The target was an HNH domain-containing protein from Actinomycetes, possibly a single domain of it: MAQLKVESAGKCMYCESFVDDVSYAAVEHVRPKSKFPDQVLEWGNLGIVCTRCNTNKGSYWTDDESLTLINPYQDDVEAHLSFHGPMTMARVGSSRGENTVRKLQFSQRVDLLISRAAQMENLYTLITAWATAEDGSELKELRAEDVRAAIGKGVEYAGVLRAFARRSGFPVTGD

The starting binder was a nanobody, numbered here sequentially along its chain: EVQLVESGGGVVQPGGSLRLSCVASRINVENSYIAWYRQTPGNQRDWLATIFGRWYIDYADSVKGRFTVSRDNAKNTVYLQMNSLRPEDTALYYCRDMLSDYWGQGTLVTVSS

Computed backbone of the complex, before any changes:
């Protein structure tokens, strides 16, 4: 549990919300233990999931590769999903993306959208401060460091925030 | 069940302006994720602008600077102010509640000399 929390940055693998209390978080078996009992403890089969995503996913699994949920640890997420502001949407033509958005109810989770929008507002403040600093100045580089820290892989909603930073004109590395 | 009614469309000359309204029922626009789209015959609906929550507003690059989305919570209405209209803005315009995936019936905007 502690090693898995470190490797996941303490975030839900699907929505990237921080999981504050591990006793209420699910250790998600990527392949459900009810269907794959011989893989329950395999490292590649584990992920941390928040209560809402775990409830929505249930024991869902399929052998149809066109309908499997996106696994952020193994899949190219950007091939299947995109962000429209705080909302996760499926890319056109991705049945896996569409199924993921539908099963996890990303379009219907108002509390998630509000939380993401609040973090986006904080980031917008940092990006605006960076954008108004004089090009080439030490101040602009310090403010760029603040933006980069706010969109690091370990932050809550990193995917949404990195997409928002790119759309706002900040040079996001690691695409 | 959610209802969205668009109005304010019409015929306008290039360079002109129109303000579209989207009046909502059975949802509060203050707590809703509302977007404007448009559609020309034979094409998919194109996203134009979104308004959500206290501060989030975004625009498609094709209309940024010309179109402005706003909201009047007391009237439960979302507006699309369209300025500097061009013939290619001719389309059927829809508002959409993205949380319920409900679309209005649309209002027609024609930009012609």
């Amino acid at each position: 549990m502690a090693q898995l929390k470190v490797e996941s940055a303490g975030k839900c693998m699907y929505c990237e919300s921080f999981v504050d209390d591990v006793s209420y978080a699910a250790v998600e078996h990527v392949r459900p233990k009810s269907k794959f009992p011989d893989q329950v403890l395999e490292w590649g089969n584990l992920g941390i999931v928040c209560t809402r995503c775990n409830t929505n996913k249930g024991s869902y699994w399929t052998d149809d590769e066109s309908l499997t949920l996106i696994n952020p640890y193994q899949d190219d997420v950007e091939a299947h999903l995109s962000f429209h502001g705080p909302m996760t949407m499926a890319r056109v033509g991705s049945s896996r993306g569409e199924n993921t958005v539908r099963k996890l109810q990303f379009s219907q989770r108002v509390d998630l959208l509000i939380s993401r929008a609040a973090q986006m507002e904080n980031l917008y403040t940092l990006i605006t401060a960076w954008a108004t600093a004089e090009d080439g100045s030490e101040l602009k580089e310090l403010r760029a460091e603040d933006v980069r820290a706010a969109i690091g892989k370990g932050v809550e909603y990193a995917g949404v925030l990195r997409a928002f930073a790119r759309r706002s004109g900040f040079p996001v590395t690691g695409d | 069940e959610v209802q969205l009614v668009e109005s304010g469309g019409g015929v306008v000359q290039p360079g002109g302006s129109l303000r579209l309204s989207c009046v909502a029922s059975r949802i509060n626009v203050e707590n809703s994720y509302i977007a404007w789209y448009r559609q020309t015959p034979g094409n998919q609906r194109d996203w134009l602008a979104t308004i959500f929550g206290r501060w989030y507003i975004d625009y498609a690059d094709s209309v940024k600077g010309r179109f402005t989305v706003s909201r009047d919570n007391a009237k439960n209405t979302v507006y699309l102010q369209m300025n500097s209209l061009r013939p290619e803005d001719t389309a059927l315009y829809y508002c959409r509640d993205m949380l319920s995936d409900y679309w209005g019936q649309g209002t027609l905007v024609t930009v012609s000399s």

All structures and effects on binding were computed from models of the interface, and none was measured.

## Mutant 1: W55M

Predicted binding went down sharply with W55M, in the binder's CDR2. Trp55 had lain against the target's helical residues Met120, Glu121 and Phe164 and hydrogen-bonded to the backbone of Ala117. Methionine, which has neither a broad ring nor a hydrogen-bond donor, reached only Glu121 and Tyr124. A new contact between binder Leu99 and target Leu113 did not compensate, and the starting design remained the incumbent.

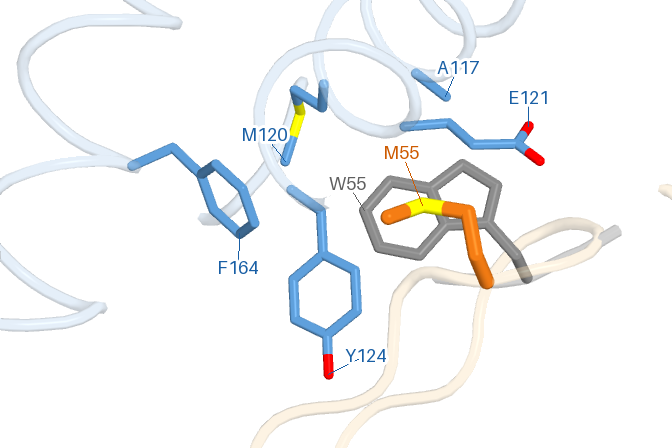
The W55M swap, with the old side chain in gray, the new one in orange, and target Ala117, Met120, Glu121, Tyr124 and Phe164 in blue. Each close-up shows one of several predicted models, with close polar atoms joined by dashes; some don't hold up in repeat predictions, and the text doesn't count them.

## Mutant 2: W55A

The computed affinity conferred by W55A trailed far behind that of the incumbent. The mutant could not be placed reliably on the target, so its contacts were unknown. A methyl group presumably left empty most of the space that tryptophan had filled.

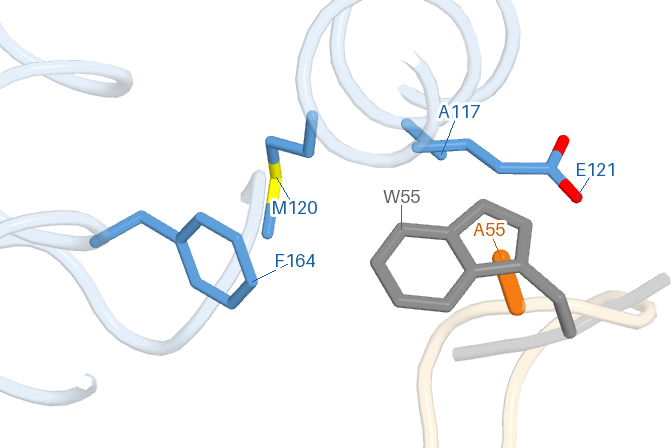
W55A laid onto the earlier design's pose, beside target Ala117, Met120, Glu121 and Phe164.

## Mutant 3: W55R

The W55R mutant was predicted to bind far worse and had no dependable bound position. Arginine is large and could in principle pair with target Glu121, but its flexible, charged side chain was probably a poor substitute for an aromatic ring beside Met120 and Phe164.

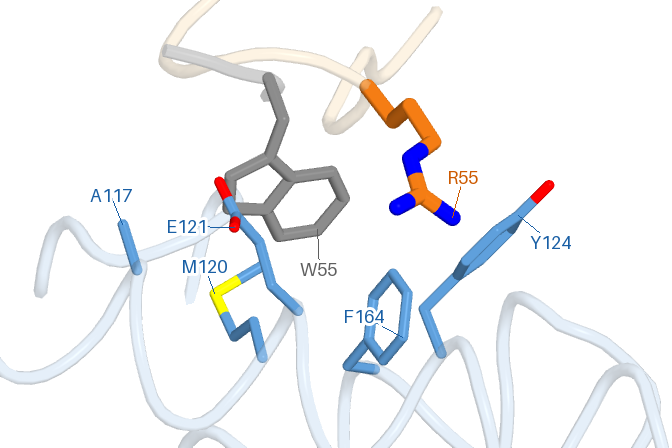
W55R with target Ala117, Met120, Glu121, Tyr124 and Phe164.

## Mutant 4: R54Y

With R54Y, in CDR2, the binder's modelled hold on the target was essentially unchanged. Binder Arg54 had formed a salt bridge with target Glu121, whereas tyrosine hydrogen-bonded to that residue and rested against it. A positive charge therefore seemed dispensable here, but the swap was not kept.

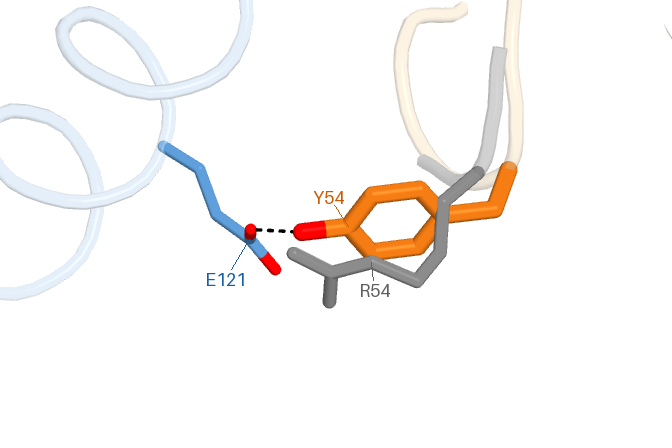
R54Y beside target Glu121.

## Mutant 5: Y33D

Upon the CDR1 swap Y33D, the complex was predicted to form far less readily. Binder Tyr33 had covered target His84, Pro86 and Met87 and hydrogen-bonded to the His84 backbone. No reliable arrangement emerged for the mutant, perhaps because a short carboxylate covers little surface and is costly to bury against proline and methionine.

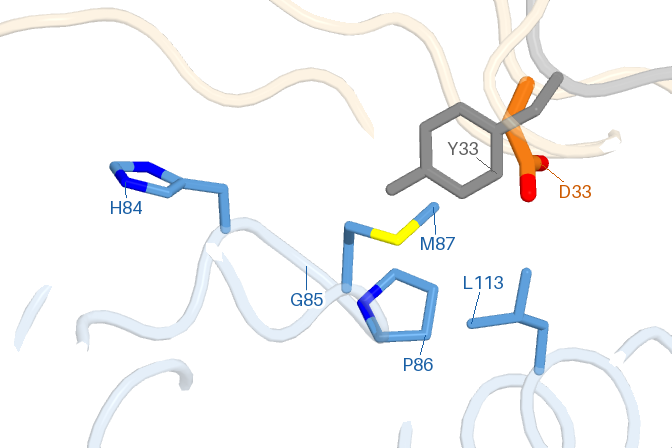
Y33D with target His84, Gly85, Pro86, Met87 and Leu113.

## Mutant 6: Y33F and R54H

When Y33F and R54H were tried together, modelled binding rose, and this mutant became the incumbent. Binder Phe33 gave up the backbone hydrogen bond but still covered target His84, Pro86 and Met87. Binder His54 replaced the salt bridge to target Glu121 with a hydrogen bond and close packing, while binder Thr50 settled against His84. This comparison alone could not divide the credit between the swaps.

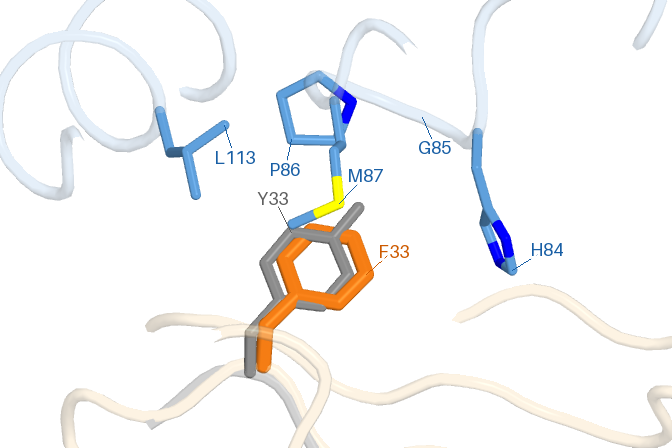
Y33F with target His84, Gly85, Pro86, Met87 and Leu113.

## Mutant 7: D58Y

Predicted binding went down steeply with D58Y, in CDR2. Binder Asp58 had formed a salt bridge with target Arg167, which neutral tyrosine cannot do. Added bulk may also have mattered, but the modelled complex was too uncertain to tell.

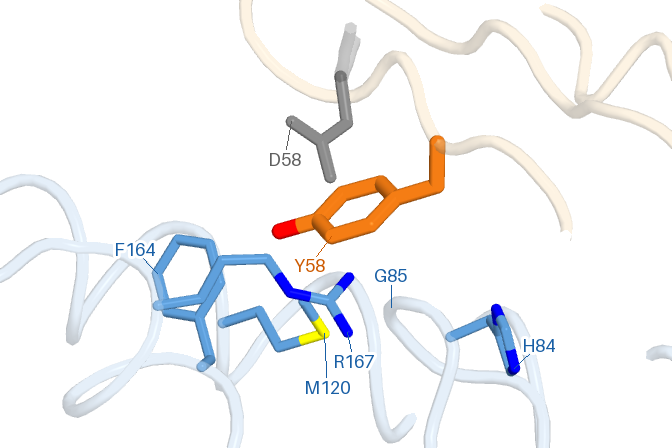
D58Y with target His84, Gly85, Met120, Phe164 and Arg167.

## Mutant 8: F33H

The affinity expected with F33H fell far short of the incumbent's, and the binder's placement became uncertain. Histidine retains a ring, but a smaller and more polar one, which probably matched target Pro86 and Met87 less well than phenylalanine had.

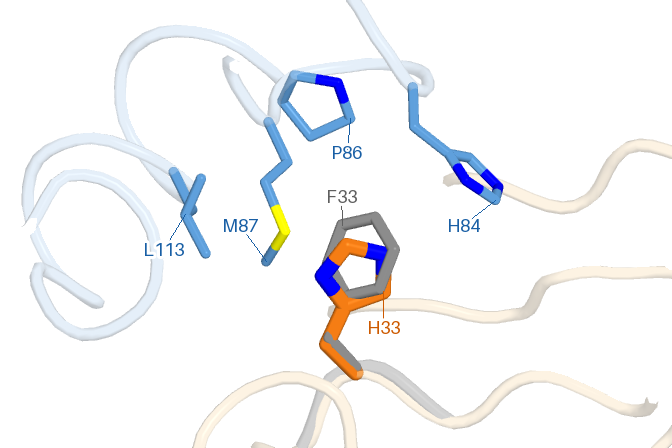
F33H laid onto the earlier design's pose, beside target His84, Pro86, Met87 and Leu113.

## Mutant 9: L99V

The L99V mutant, altered in CDR3, was predicted to bind better and became the incumbent, retaining Y33F and R54H. In the preceding incumbent, Leu99 had only grazed target Met87, Ser107, Gln108, Val110 and Leu113. Valine sat firmly against Gln108 and Val110, suggesting that a compact side chain branched near the backbone fitted this helical surface more closely.

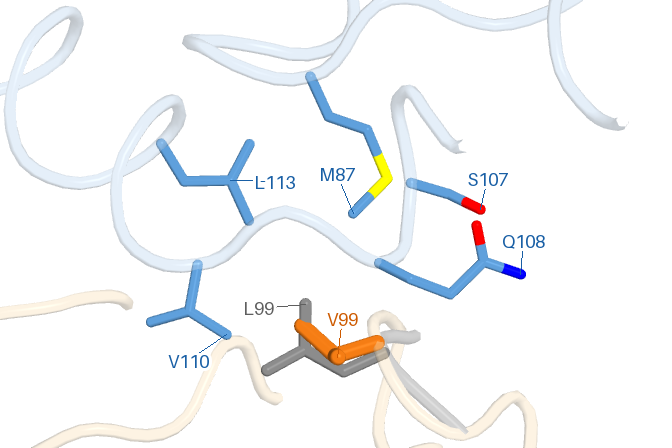
L99V with target Met87, Ser107, Gln108, Val110 and Leu113.

## Mutant 10: V99T

With V99T, the binder's computed hold stayed about the same, and valine was retained. Threonine, similar in shape but with a hydroxyl in place of one methyl, kept the contact with target Gln108 and lost that with Val110. Shape may thus have mattered more here than strict hydrophobicity.

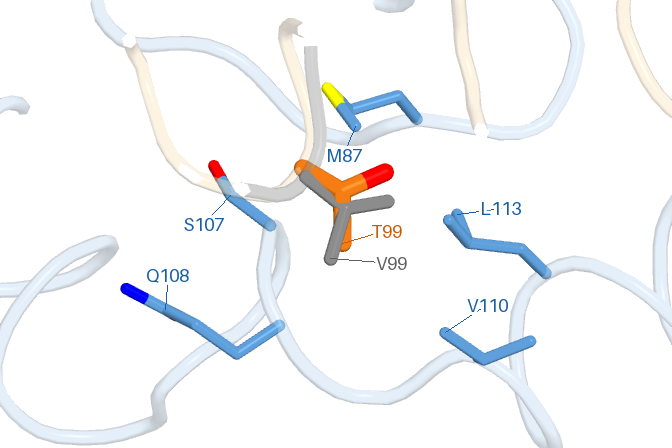
V99T with target Met87, Ser107, Gln108, Val110 and Leu113.

## Mutant 11: F33A and F52I

Upon the paired swaps F33A and F52I, the complex was expected to form much less readily. Binder Phe33 had covered target His84, Pro86 and Met87, while Phe52, in CDR2, had spanned from the target's loop residue Pro86 to helical Leu113, Ile114 and Ala117. Removing both rings probably stripped away much nonpolar contact, although no trustworthy structure resulted and neither swap could be blamed alone.

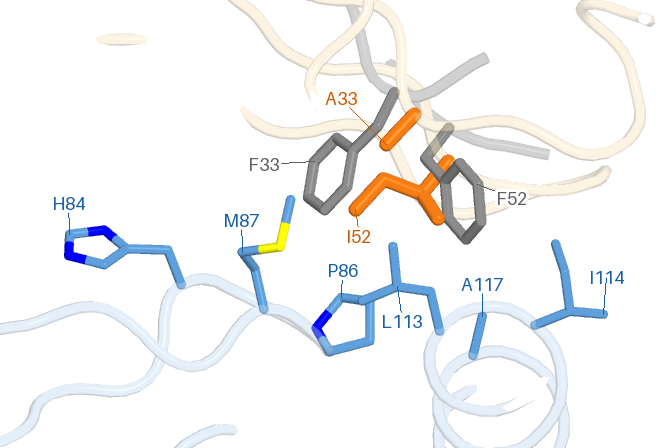
F33A and F52I with target His84, Pro86, Met87, Leu113, Ile114 and Ala117.

## Mutant 12: F52L and W55I

When F52L and W55I were tried, modelled binding dropped greatly. Binder Leu52 reached only target Leu113, and binder Ile55 only target Ala117 and Ala118, without the backbone hydrogen bond. The binder's Phe33 and His54 also lost target His84 and Glu121, respectively, although its Met98 gained contact with His84. Taken together, the aliphatic side chains apparently lacked the reach of the rings they replaced.

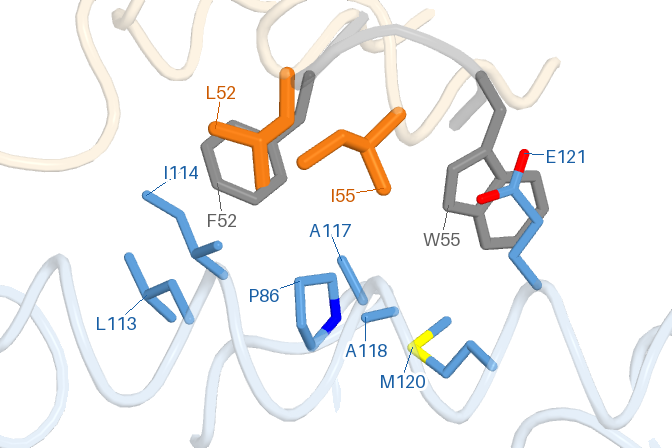
F52L and W55I with target Pro86, Leu113, Ile114, Ala117, Ala118, Met120 and Glu121.

## Mutant 13: D58S

Predicted binding went down with D58S. Serine made no consistent contact, and target Arg167 lost its salt bridges to both Asp58 and Asp61 of the binder. Since a small neutral residue and a large one had each lowered computed binding, the negative charge at position 58 was probably important.

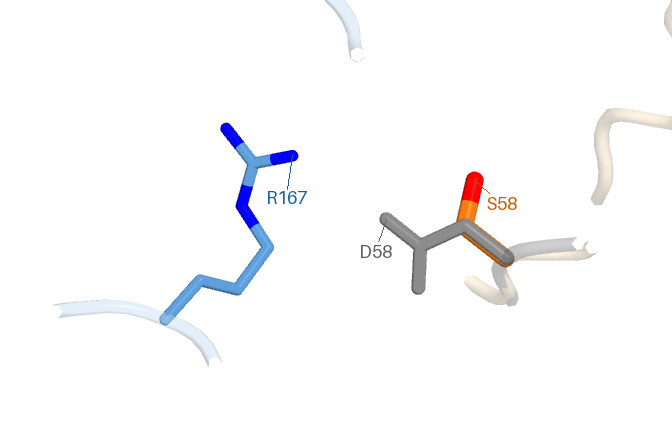
D58S beside target Arg167.

## Mutant 14: F52Y and Y56S

The computed affinity conferred by F52Y and Y56S lagged far behind the incumbent's. Binder Tyr56, in CDR2, had hydrogen-bonded to the backbone of target Gly85 and lain against Gly85, Pro86 and Met120, whereas serine found no lasting partner. Binder Tyr52 kept target Pro86 and Ala117 but lost Leu113 and Ile114. The nanobody shifted, its Phe33 moving from target His84 and Met87 to Ala117 and its Thr50 losing the hydrogen bond to His84. Either swap could have caused this movement.

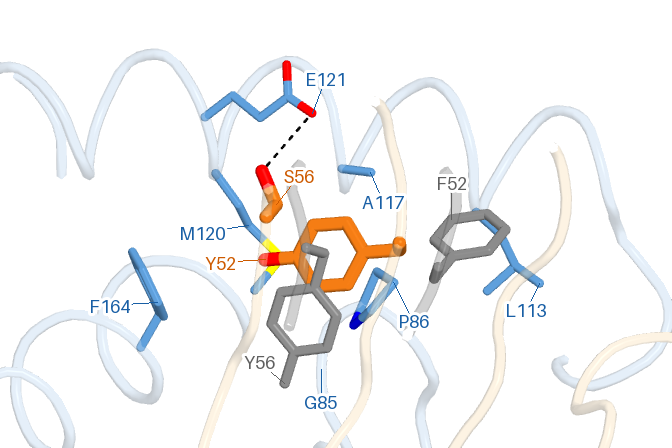
F52Y and Y56S with target Gly85, Pro86, Leu113, Ala117, Met120, Glu121 and Phe164.

## Mutant 15: F33Y

The F33Y mutant was predicted to bind worse than the incumbent. Restoring tyrosine recovered the hydrogen bond to the target's His84 backbone and preserved packing with His84, Pro86 and Met87, so the contacts did not explain the decline. The hydroxyl may have cost more to remove from water than its bond repaid. This reversion isolated position 33 and favored phenylalanine, at least alongside binder His54 and Val99.

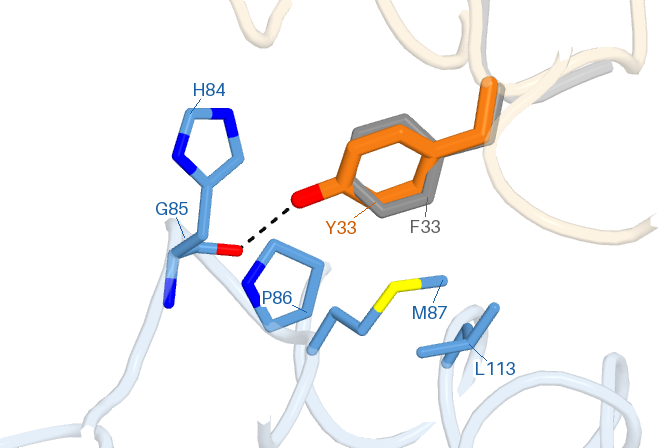
F33Y with target His84, Gly85, Pro86, Met87 and Leu113.

## Mutant 16: W55N

With W55N, the binder's predicted hold loosened greatly. In the incumbent, Trp55 had engaged target Ala117, Met120, Glu121, Tyr124 and Phe164, whereas asparagine merely brushed Glu121. Binder His54 lost its hydrogen bond to Glu121 and binder Val99 left target Gln108, although binder Met98 reached target His84. A hydrogen-bond donor without the large ring appeared insufficient.

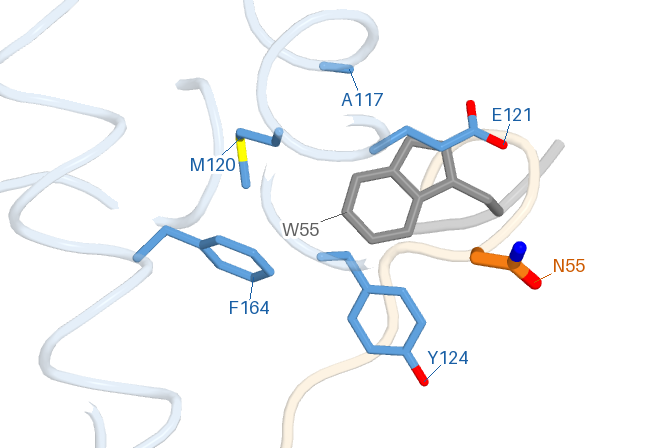
W55N with target Ala117, Met120, Glu121, Tyr124 and Phe164.

## Mutant 17: H54N and Y56R

Upon H54N and Y56R, the complex was predicted to form less readily. Binder Arg56 left tyrosine's place at target Gly85, Pro86 and Met120, forming a salt bridge with Glu121 and touching Tyr124. Binder Asn54 held Glu121 only through its own backbone. The nanobody shifted, its Phe33 trading target His84 and Met87 for Ala117, and its framework Tyr37 replacing Thr50 as the hydrogen-bond partner of His84. The new interactions apparently did not repay those lost, though the swaps were not tested separately.

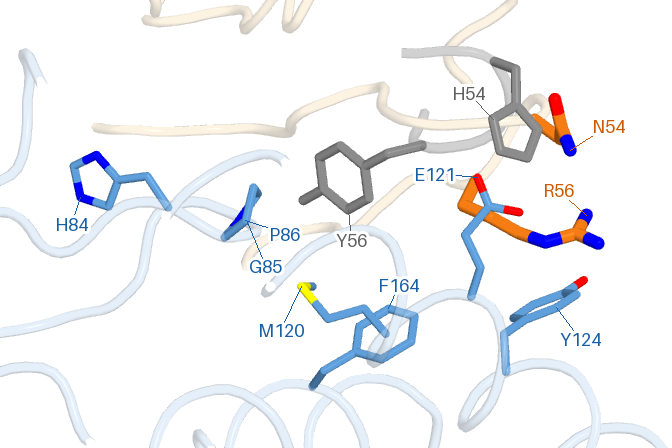
H54N and Y56R with target His84, Gly85, Pro86, Met120, Glu121, Tyr124 and Phe164.

## The final design and the target's preferences

The best design was mutant 9, which carried Y33F, R54H and L99V and was predicted to bind far better than the starting nanobody, with a confidently modelled interface.

Its sequence was: EVQLVESGGGVVQPGGSLRLSCVASRINVENSFIAWYRQTPGNQRDWLATIFGHWYIDYADSVKGRFTVSRDNAKNTVYLQMNSLRPEDTALYYCRDMVSDYWGQGTLVTVSS

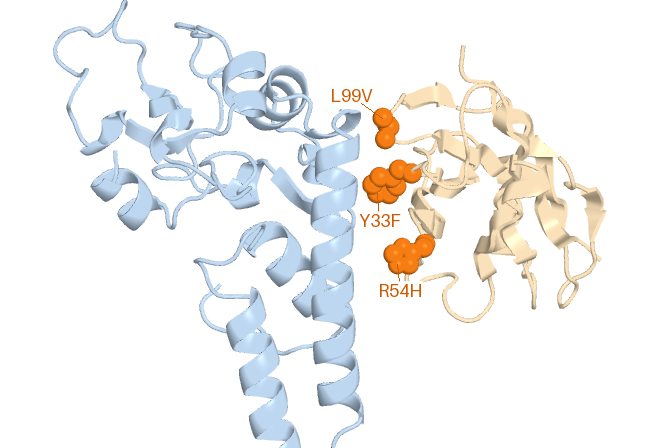
The whole final complex, with the target in pale blue, the binder in pale orange, and side chains that differ from the start as orange spheres.

The predictions favored an aromatic core from CDR1 and CDR2, spread over the target's His84 to Met87 segment and neighboring helices. Binder Trp55 was the clearest requirement, since every replacement tried was far poorer. Position 33 favored phenylalanine over tyrosine, and tolerated neither histidine nor aspartate. Binder Phe52 and Tyr56 also appeared worth keeping, although they were changed only in double mutants.

Around this core, the predictions favored aspartate at binder position 58, sharing target Arg167 with binder Asp61, and a compact branched residue at 99, valine or threonine, against target Gln108. Binder position 54 accepted arginine, tyrosine or histidine, each engaging target Glu121. The changes to avoid were those that removed the core rings, put charge in their place, or took away the acid at position 58.